The starting design was a 75-residue helical minibinder, modelled against a MarR family protein from Actinomycetes. Everything said here about structure and binding comes from computational prediction, not measurement.

Target sequence: MTASPSRGDRWTFLTNHARVLLHIARDPEVRLRDVAASIGITERATQAIVADLEAAGYLSRTRVGRRNRYTIDPTVALRHPSEADHPVGDLLDTFLHREDPPAAPASRDTAAREGERREVSGARRPEDLRT

Starting design: PPKTMRELVDLVMRQLELPESMRPRVDAAFRALQAAGGGLSDEEKERIARAPAGPGVTDLDIDFMIDAYEDWAAQ

The two are predicted to dock like this:
């Protein structure tokens, strides 16, 4: 019962899979223990979610020393048939580009270049909706 | 944050959802890291922790244990 506290009238919009992916997208070198603490689930549960995301093709990892660095493929479609015409990058763009520039000057030889391609629908700026 | 090694072991058991039968192995891994001291490479830390922990833990589990140990030891 630790993975989802929303029972009865306490539901939330995002699953823990979405939350883990967003944490990794914000910091591709994040420690999973920090993700777990932020979401309020165990390290084991977080590892299981990362394995699910990896198996589905949303992310991969590379070991750098004893740390993992993650690469996200923003072009992979959302899994539910009702949303599968959208790539996961649409979700990521909504949360990662709303308010601030990323800390972009970090490691350039890594997956951040692939995970930050602008294939997501950032073109939904409010001024474009004035029609 | 854990203050004692017993609390550190408790944290790891809870976070990795390990059966109580694993507690002696987790304790032995931390005692081995402590006995080895500082200045170890990442490969050495993994080897030292993995041997007592045994086959019941994954590579990610070992990484978590080492990170938790190092945070605790740095206090």
């Amino acid at each position: 019962m630790t993975a989802s506290p929303s029972r009865g009238d306490r539901w939330t919009f995002l699953t823990n899979h979405a939350r883990v992916l967003l944490h990794i997208a914000r910091d591709p070198e994040v420690r999973l223990r920090d993700v777990a603490a932020s979401i309020g689930i165990t390290e084991r549960a977080t590892q299981a979610i990362v394995a699910d995301l990896e198996a589905a093709g949303y992310l991969s990892r590379t070991r750098v020393g004893r740390r993992n660095r993650y690469t996200i493929d923003p072009t992979v479609a959302l899994r539910h048939p009702s949303e599968a015409d959208h790539p996961v990058g649409d979700l990521l763009d909504t949360f990662l580009h709303r308010e601030d520039p990323p800390a972009a000057p970090a490691s350039r030889d890594t997956a951040a270049r692939e995970g930050e391609r602008r294939e997501v629908s950032g073109a939904r700026r409010p001024e474009d909706l004035r029609t | 944050p854990p203050k004692t090694m017993r609390e550190l072991v408790d944290l790891v058991m809870r976070q990795l959802e390990l059966p109580e039968s694993m507690r002696p192995r987790v304790d032995a891994a931390f005692r081995a890291l402590q006995a080895a001291g500082g200045g170890l490479s990442d490969e050495e830390k993994e080897r030292i922790a993995r041997a007592p922990a045994g086959p019941g833990v994954t590579d990610l589990d070992i990484d978590f244990m080492i990170d938790a140990y190092e945070d605790w030891a740095a206090q």

The binder met an arginine-rich surface. The end of its first helix and the following loop lay against target Thr42, Glu43 and Arg44, held partly by backbone hydrogen bonds. Its third and fourth helices offered acidic side chains to target Arg33, Arg44, Arg63 and Arg66.

The first mutant, p.Phe64Tyr, altered a fourth-helix ring that rested against target Arg33 and Glu43. It was predicted to bind better and became the working design. Tyrosine kept the same neighbours, so the contacts did not explain the gain, although a hydroxyl plausibly suits such polar surroundings.

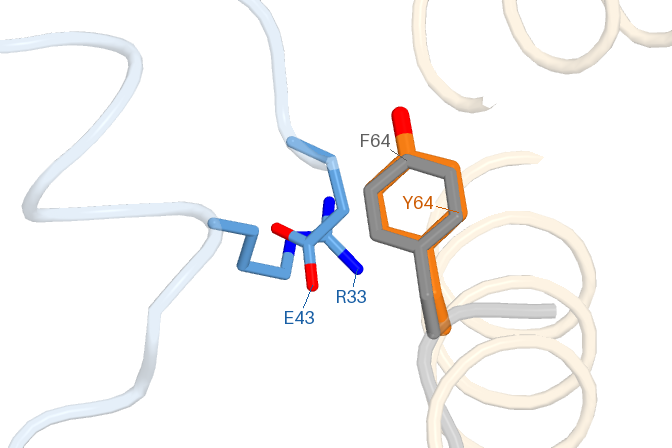
The p.Phe64Tyr site beside target Arg33 and Glu43, with the old side chain gray, the new one orange and target residues blue. Each close-up shows one of several predicted models, with close polar atoms joined by dashes; only those that persist from model to model count as bonds in the text.

In the loop after the binder's first helix, p.Glu17Trp replaced a residue that hydrogen-bonded to target Thr42 and lay against both it and Arg44. Predicted binding was reduced. Tryptophan kept the hydrogen bond and leaned on target Arg44 and Ala45, but a bulky, neutral ring probably suited this arginine's neighbourhood less than a carboxylate.

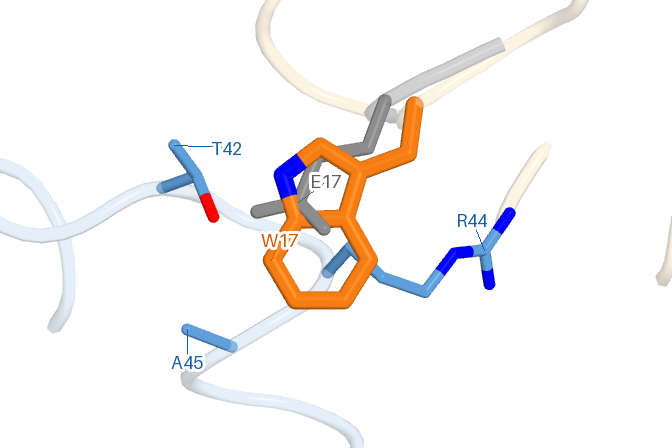
The p.Glu17Trp replacement with target Thr42, Arg44 and Ala45.

Binder Asp71, in the fourth helix, formed a salt bridge with target Arg33. The mutant p.Asp71Asn was predicted to bind much worse. Asparagine only grazed Arg33, and binder Asp63 and Asp67 lost their hydrogen bonds involving backbone at target Arg66 and Arg33, respectively. Since asparagine is nearly the same shape as aspartate, the missing charge was the likely cause.

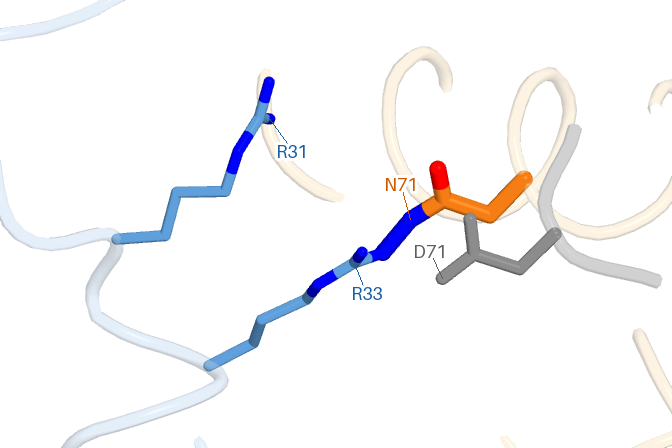
Target Arg31 and Arg33 near p.Asp71Asn.

Next came p.Gln15Tyr in the first helix, where the glutamine touched target Thr42 and hydrogen-bonded to the backbone of Glu43 and Arg44. Predicted binding was far weaker, and the binder could not be placed reliably. A large ring may have crowded the close approach that backbone hydrogen bonds require.

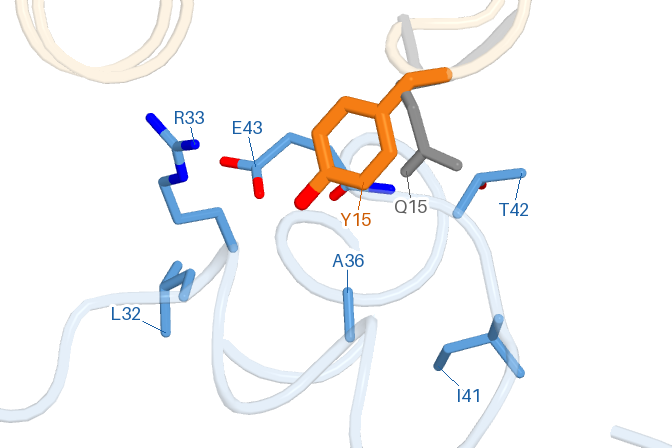
The p.Gln15Tyr mutant laid onto the earlier design's pose, near target Leu32, Arg33, Ala36, Ile41, Thr42 and Glu43.

On the binder's third helix, p.Asp42Gln changed a residue that lay against target Arg66 and formed a salt bridge with it. The replacement was predicted to be very harmful. No dependable arrangement of the complex emerged, perhaps because a longer, neutral amide could not stand in for that charge pair.

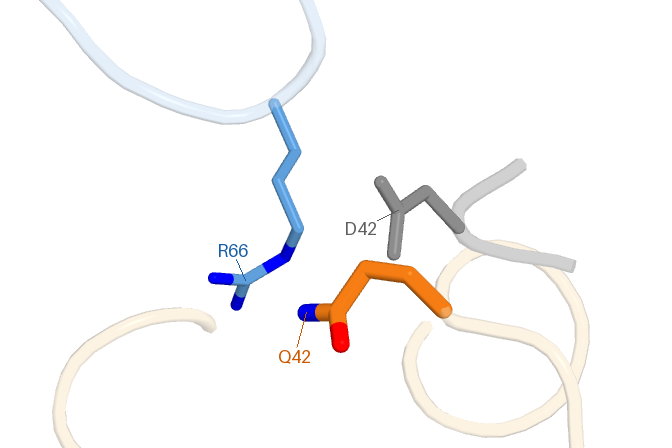
The p.Asp42Gln replacement and target Arg66.

The mutant p.Asp61Leu altered the fourth-helix residue that made a salt bridge with target Arg44. Predicted binding was sharply reduced, and the binder's position became uncertain. Leucine offers neither charge nor hydrogen bonds, so it presumably left the arginine without a partner.

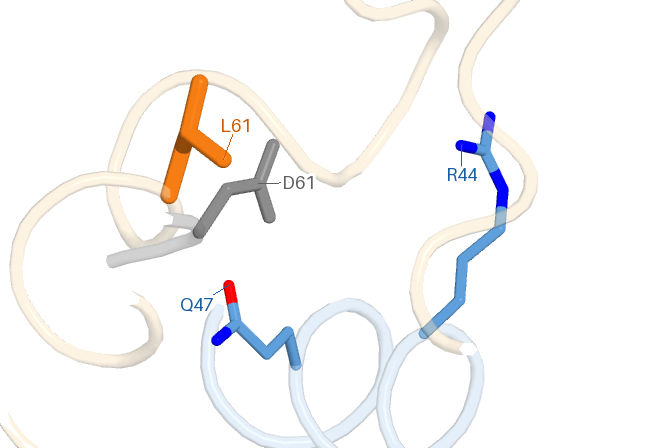
Target Arg44 and Gln47 beside p.Asp61Leu.

With p.Tyr64His, the binder ring resting on target Arg33 and Glu43 was changed again. This mutant was predicted to bind far worse and had no trustworthy placement. As both phenylalanine and tyrosine had fitted here, histidine's smaller, more polar ring may have covered those side chains too poorly.

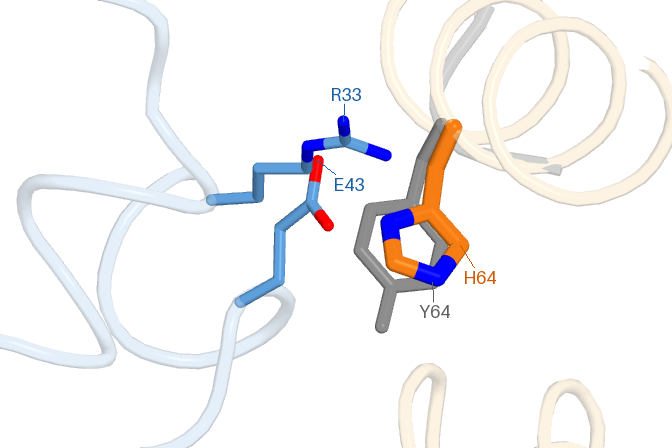
The p.Tyr64His replacement with target Arg33 and Glu43.

Binder Glu70 reached from the fourth helix to form a salt bridge with target Arg66. After p.Glu70Gln, predicted binding was weaker. Glutamine made only glancing contact with the arginine, suggesting that charge mattered here even though other binder carboxylates shared the same partner.

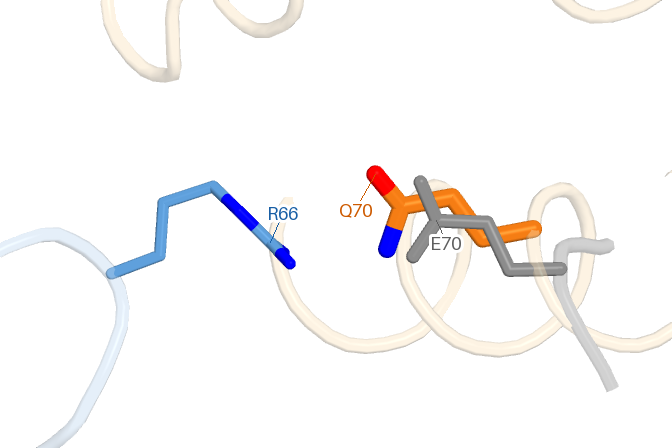
Target Arg66 next to p.Glu70Gln.

The replacement p.Asp71Arg reversed the charge of the binder's salt-bridge partner for target Arg33. It was predicted to be harmful. The new arginine lay against Arg33 but brought positive charge close to both it and target Arg31, which was probably unfavourable. Binder Asp67 picked up a salt bridge to Arg33, possibly explaining why the penalty was milder than with asparagine.

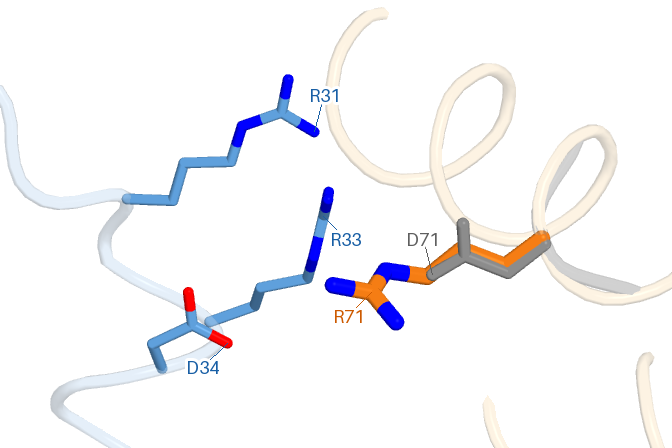
The p.Asp71Arg site with target Arg31, Arg33 and Asp34.

In the first helix, p.Leu11Glu changed a residue that had no consistent contact with the target. Predicted binding was improved, and this mutant, which retained Tyr64, became the working design. The glutamate made no consistent contact either. Elsewhere, binder Asp63 gained a salt bridge to target Arg66 and binder Lys45 no longer sat near that arginine, though binder Glu17 and Asp67 lost some contact. The added negative charge may have attracted the basic surface from a distance.

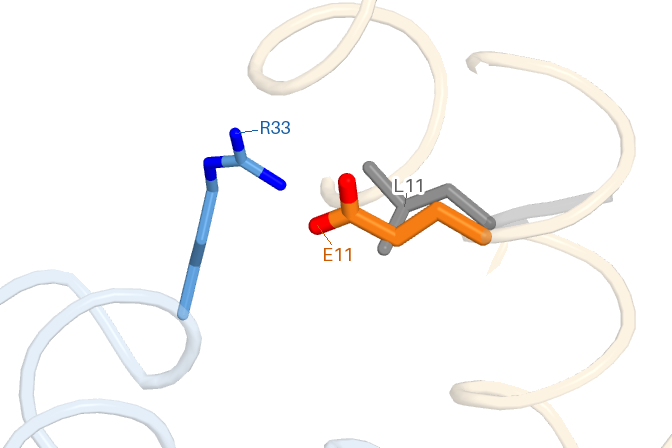
The p.Leu11Glu replacement and target Arg33.

The same binder position, still without a lasting target contact, then received p.Glu11Gln. Predicted binding was much weaker. Glutamine also stayed clear of the target, and the salt bridge between binder Asp63 and target Arg66 disappeared. That glutamate outperformed both leucine and its own neutral counterpart pointed to charge, though direct contacts could not account for so large a drop.

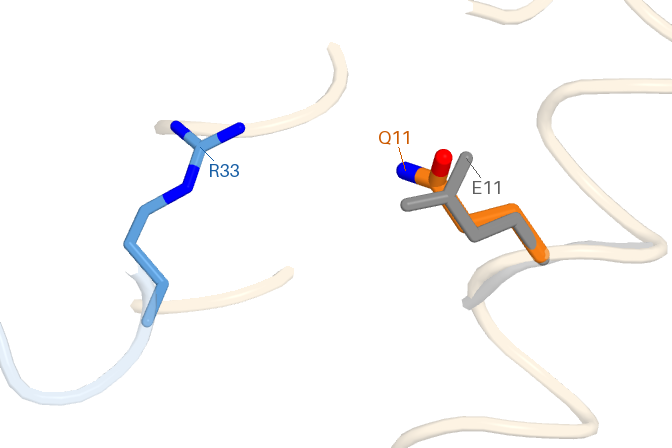
Target Arg33 and the p.Glu11Gln site.

Binder Met13, also in the first helix, had no regular partner on the target. With p.Met13Val, predicted binding was essentially unchanged, and the working design stayed as it was. Valine likewise made no regular contact, so this position apparently contributed little to recognition.

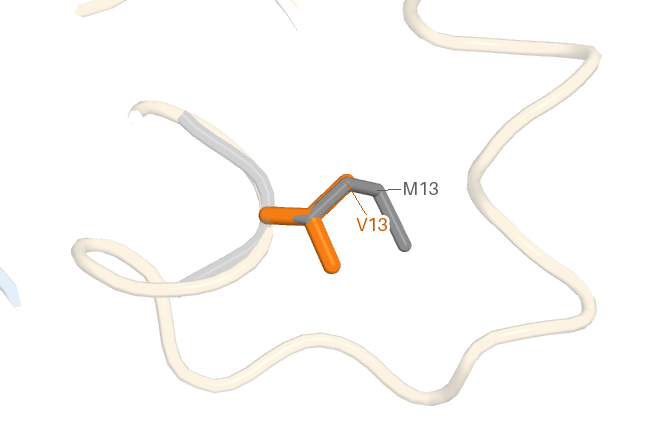
The p.Met13Val replacement, with no target residue close enough to draw.

Its neighbour, binder Arg14, only brushed target Thr42. The replacement p.Arg14Thr was predicted to be harmless but no improvement, and was not kept. Threonine brushed the same residue, while binder Lys3 came near target Arg33. Evidently, making the binder less positive was not enough in itself.

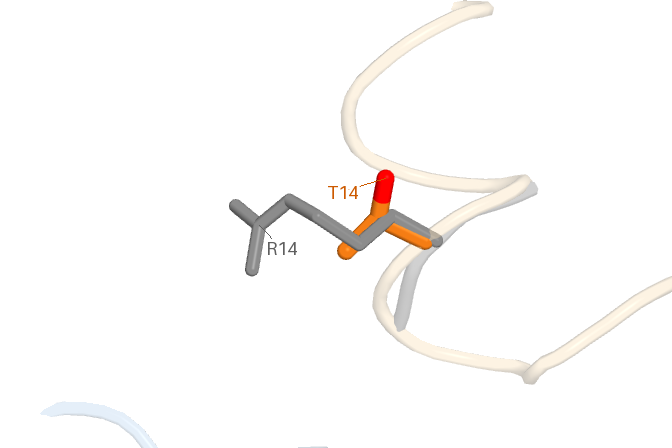
The p.Arg14Thr site, with no target residue near enough to be shown.

By this stage, binder Asp71 formed salt bridges with both target Arg31 and Arg33. Lengthening it with p.Asp71Glu gave a mutant predicted to bind much worse. Glutamate held on to Arg33 but lost Arg31. Together with the asparagine and arginine results, this suggested that the position needed both a negative charge and aspartate's short reach.

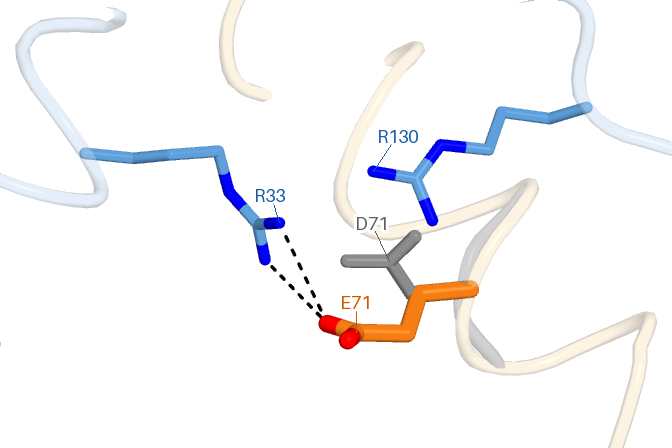
The p.Asp71Glu replacement near target Arg33 and Arg130, with the old binder laid onto the new pose.

In the loop, p.Glu17Asp shortened a binder residue that hydrogen-bonded to target Thr42 and rested on Arg44. Predicted binding remained about the same, and glutamate was retained. Aspartate lost the hydrogen bond and only skimmed Arg44. Set beside the tryptophan result, this implied that a modestly sized acidic side chain mattered more than those particular contacts.

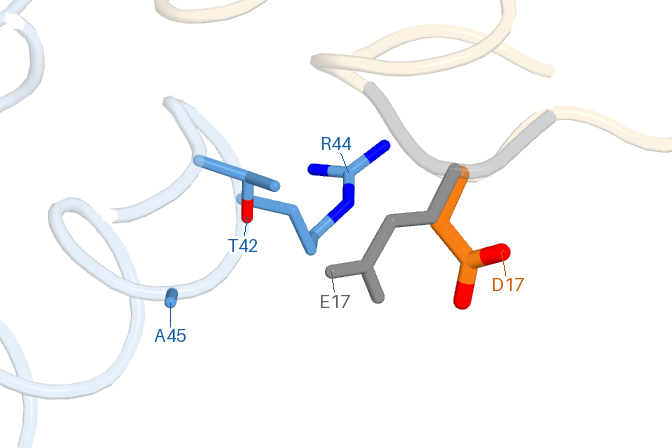
Target Thr42, Arg44 and Ala45 around p.Glu17Asp.

At the end of the first helix, p.Leu16Tyr replaced a residue that sat against target Glu43 and made a hydrogen bond involving backbone with Arg44. The change was predicted to be strongly harmful. Tyrosine preserved both interactions and also pressed against Arg44, while binder Gln15 lost touch with target Thr42 and binder Lys45 again approached target Arg66. The larger ring may have nudged the binder out of its best position.

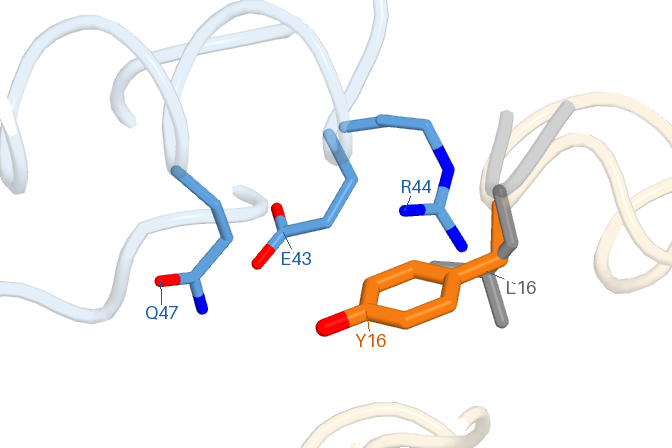
The p.Leu16Tyr replacement with target Glu43, Arg44 and Gln47.

The best design overall carried p.Phe64Tyr and p.Leu11Glu. It was predicted to bind far better than the starting design, with a confidently modelled interface in which binder Tyr64 also hydrogen-bonded to target Arg33.

Final design: PPKTMRELVDEVMRQLELPESMRPRVDAAFRALQAAGGGLSDEEKERIARAPAGPGVTDLDIDYMIDAYEDWAAQ

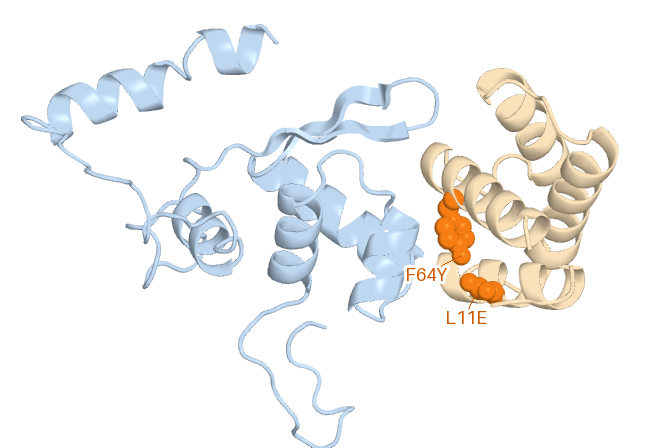
The whole final complex, with the target pale blue, the binder pale orange and the side chains that differed from the start as orange spheres.

For this target, the predictions favoured well-placed carboxylates facing its arginines: binder Asp71 for target Arg31 and Arg33, binder Asp61 for target Arg44, and binder Asp42 and Glu70 for target Arg66. Binder Glu46, Asp63 and Asp67 extended this network to target Arg63 and Arg67, but were never varied. Glutamate was also preferred at binder position 11, outside the direct interface.

The predictions further favoured a six-membered aromatic ring at binder position 64, preferably tyrosine, against target Arg33 and Glu43. Binder Gln15 and Leu16 were best left to hold the target's Thr42 to Arg44 stretch, while binder position 17 accepted either acidic residue and positions 13 and 14 tolerated the replacements tried. The changes to avoid, by these predictions, were neutralising or reversing the acidic contacts, lengthening binder Asp71, putting histidine at binder position 64, and introducing bulky aromatics at binder positions 15 to 17.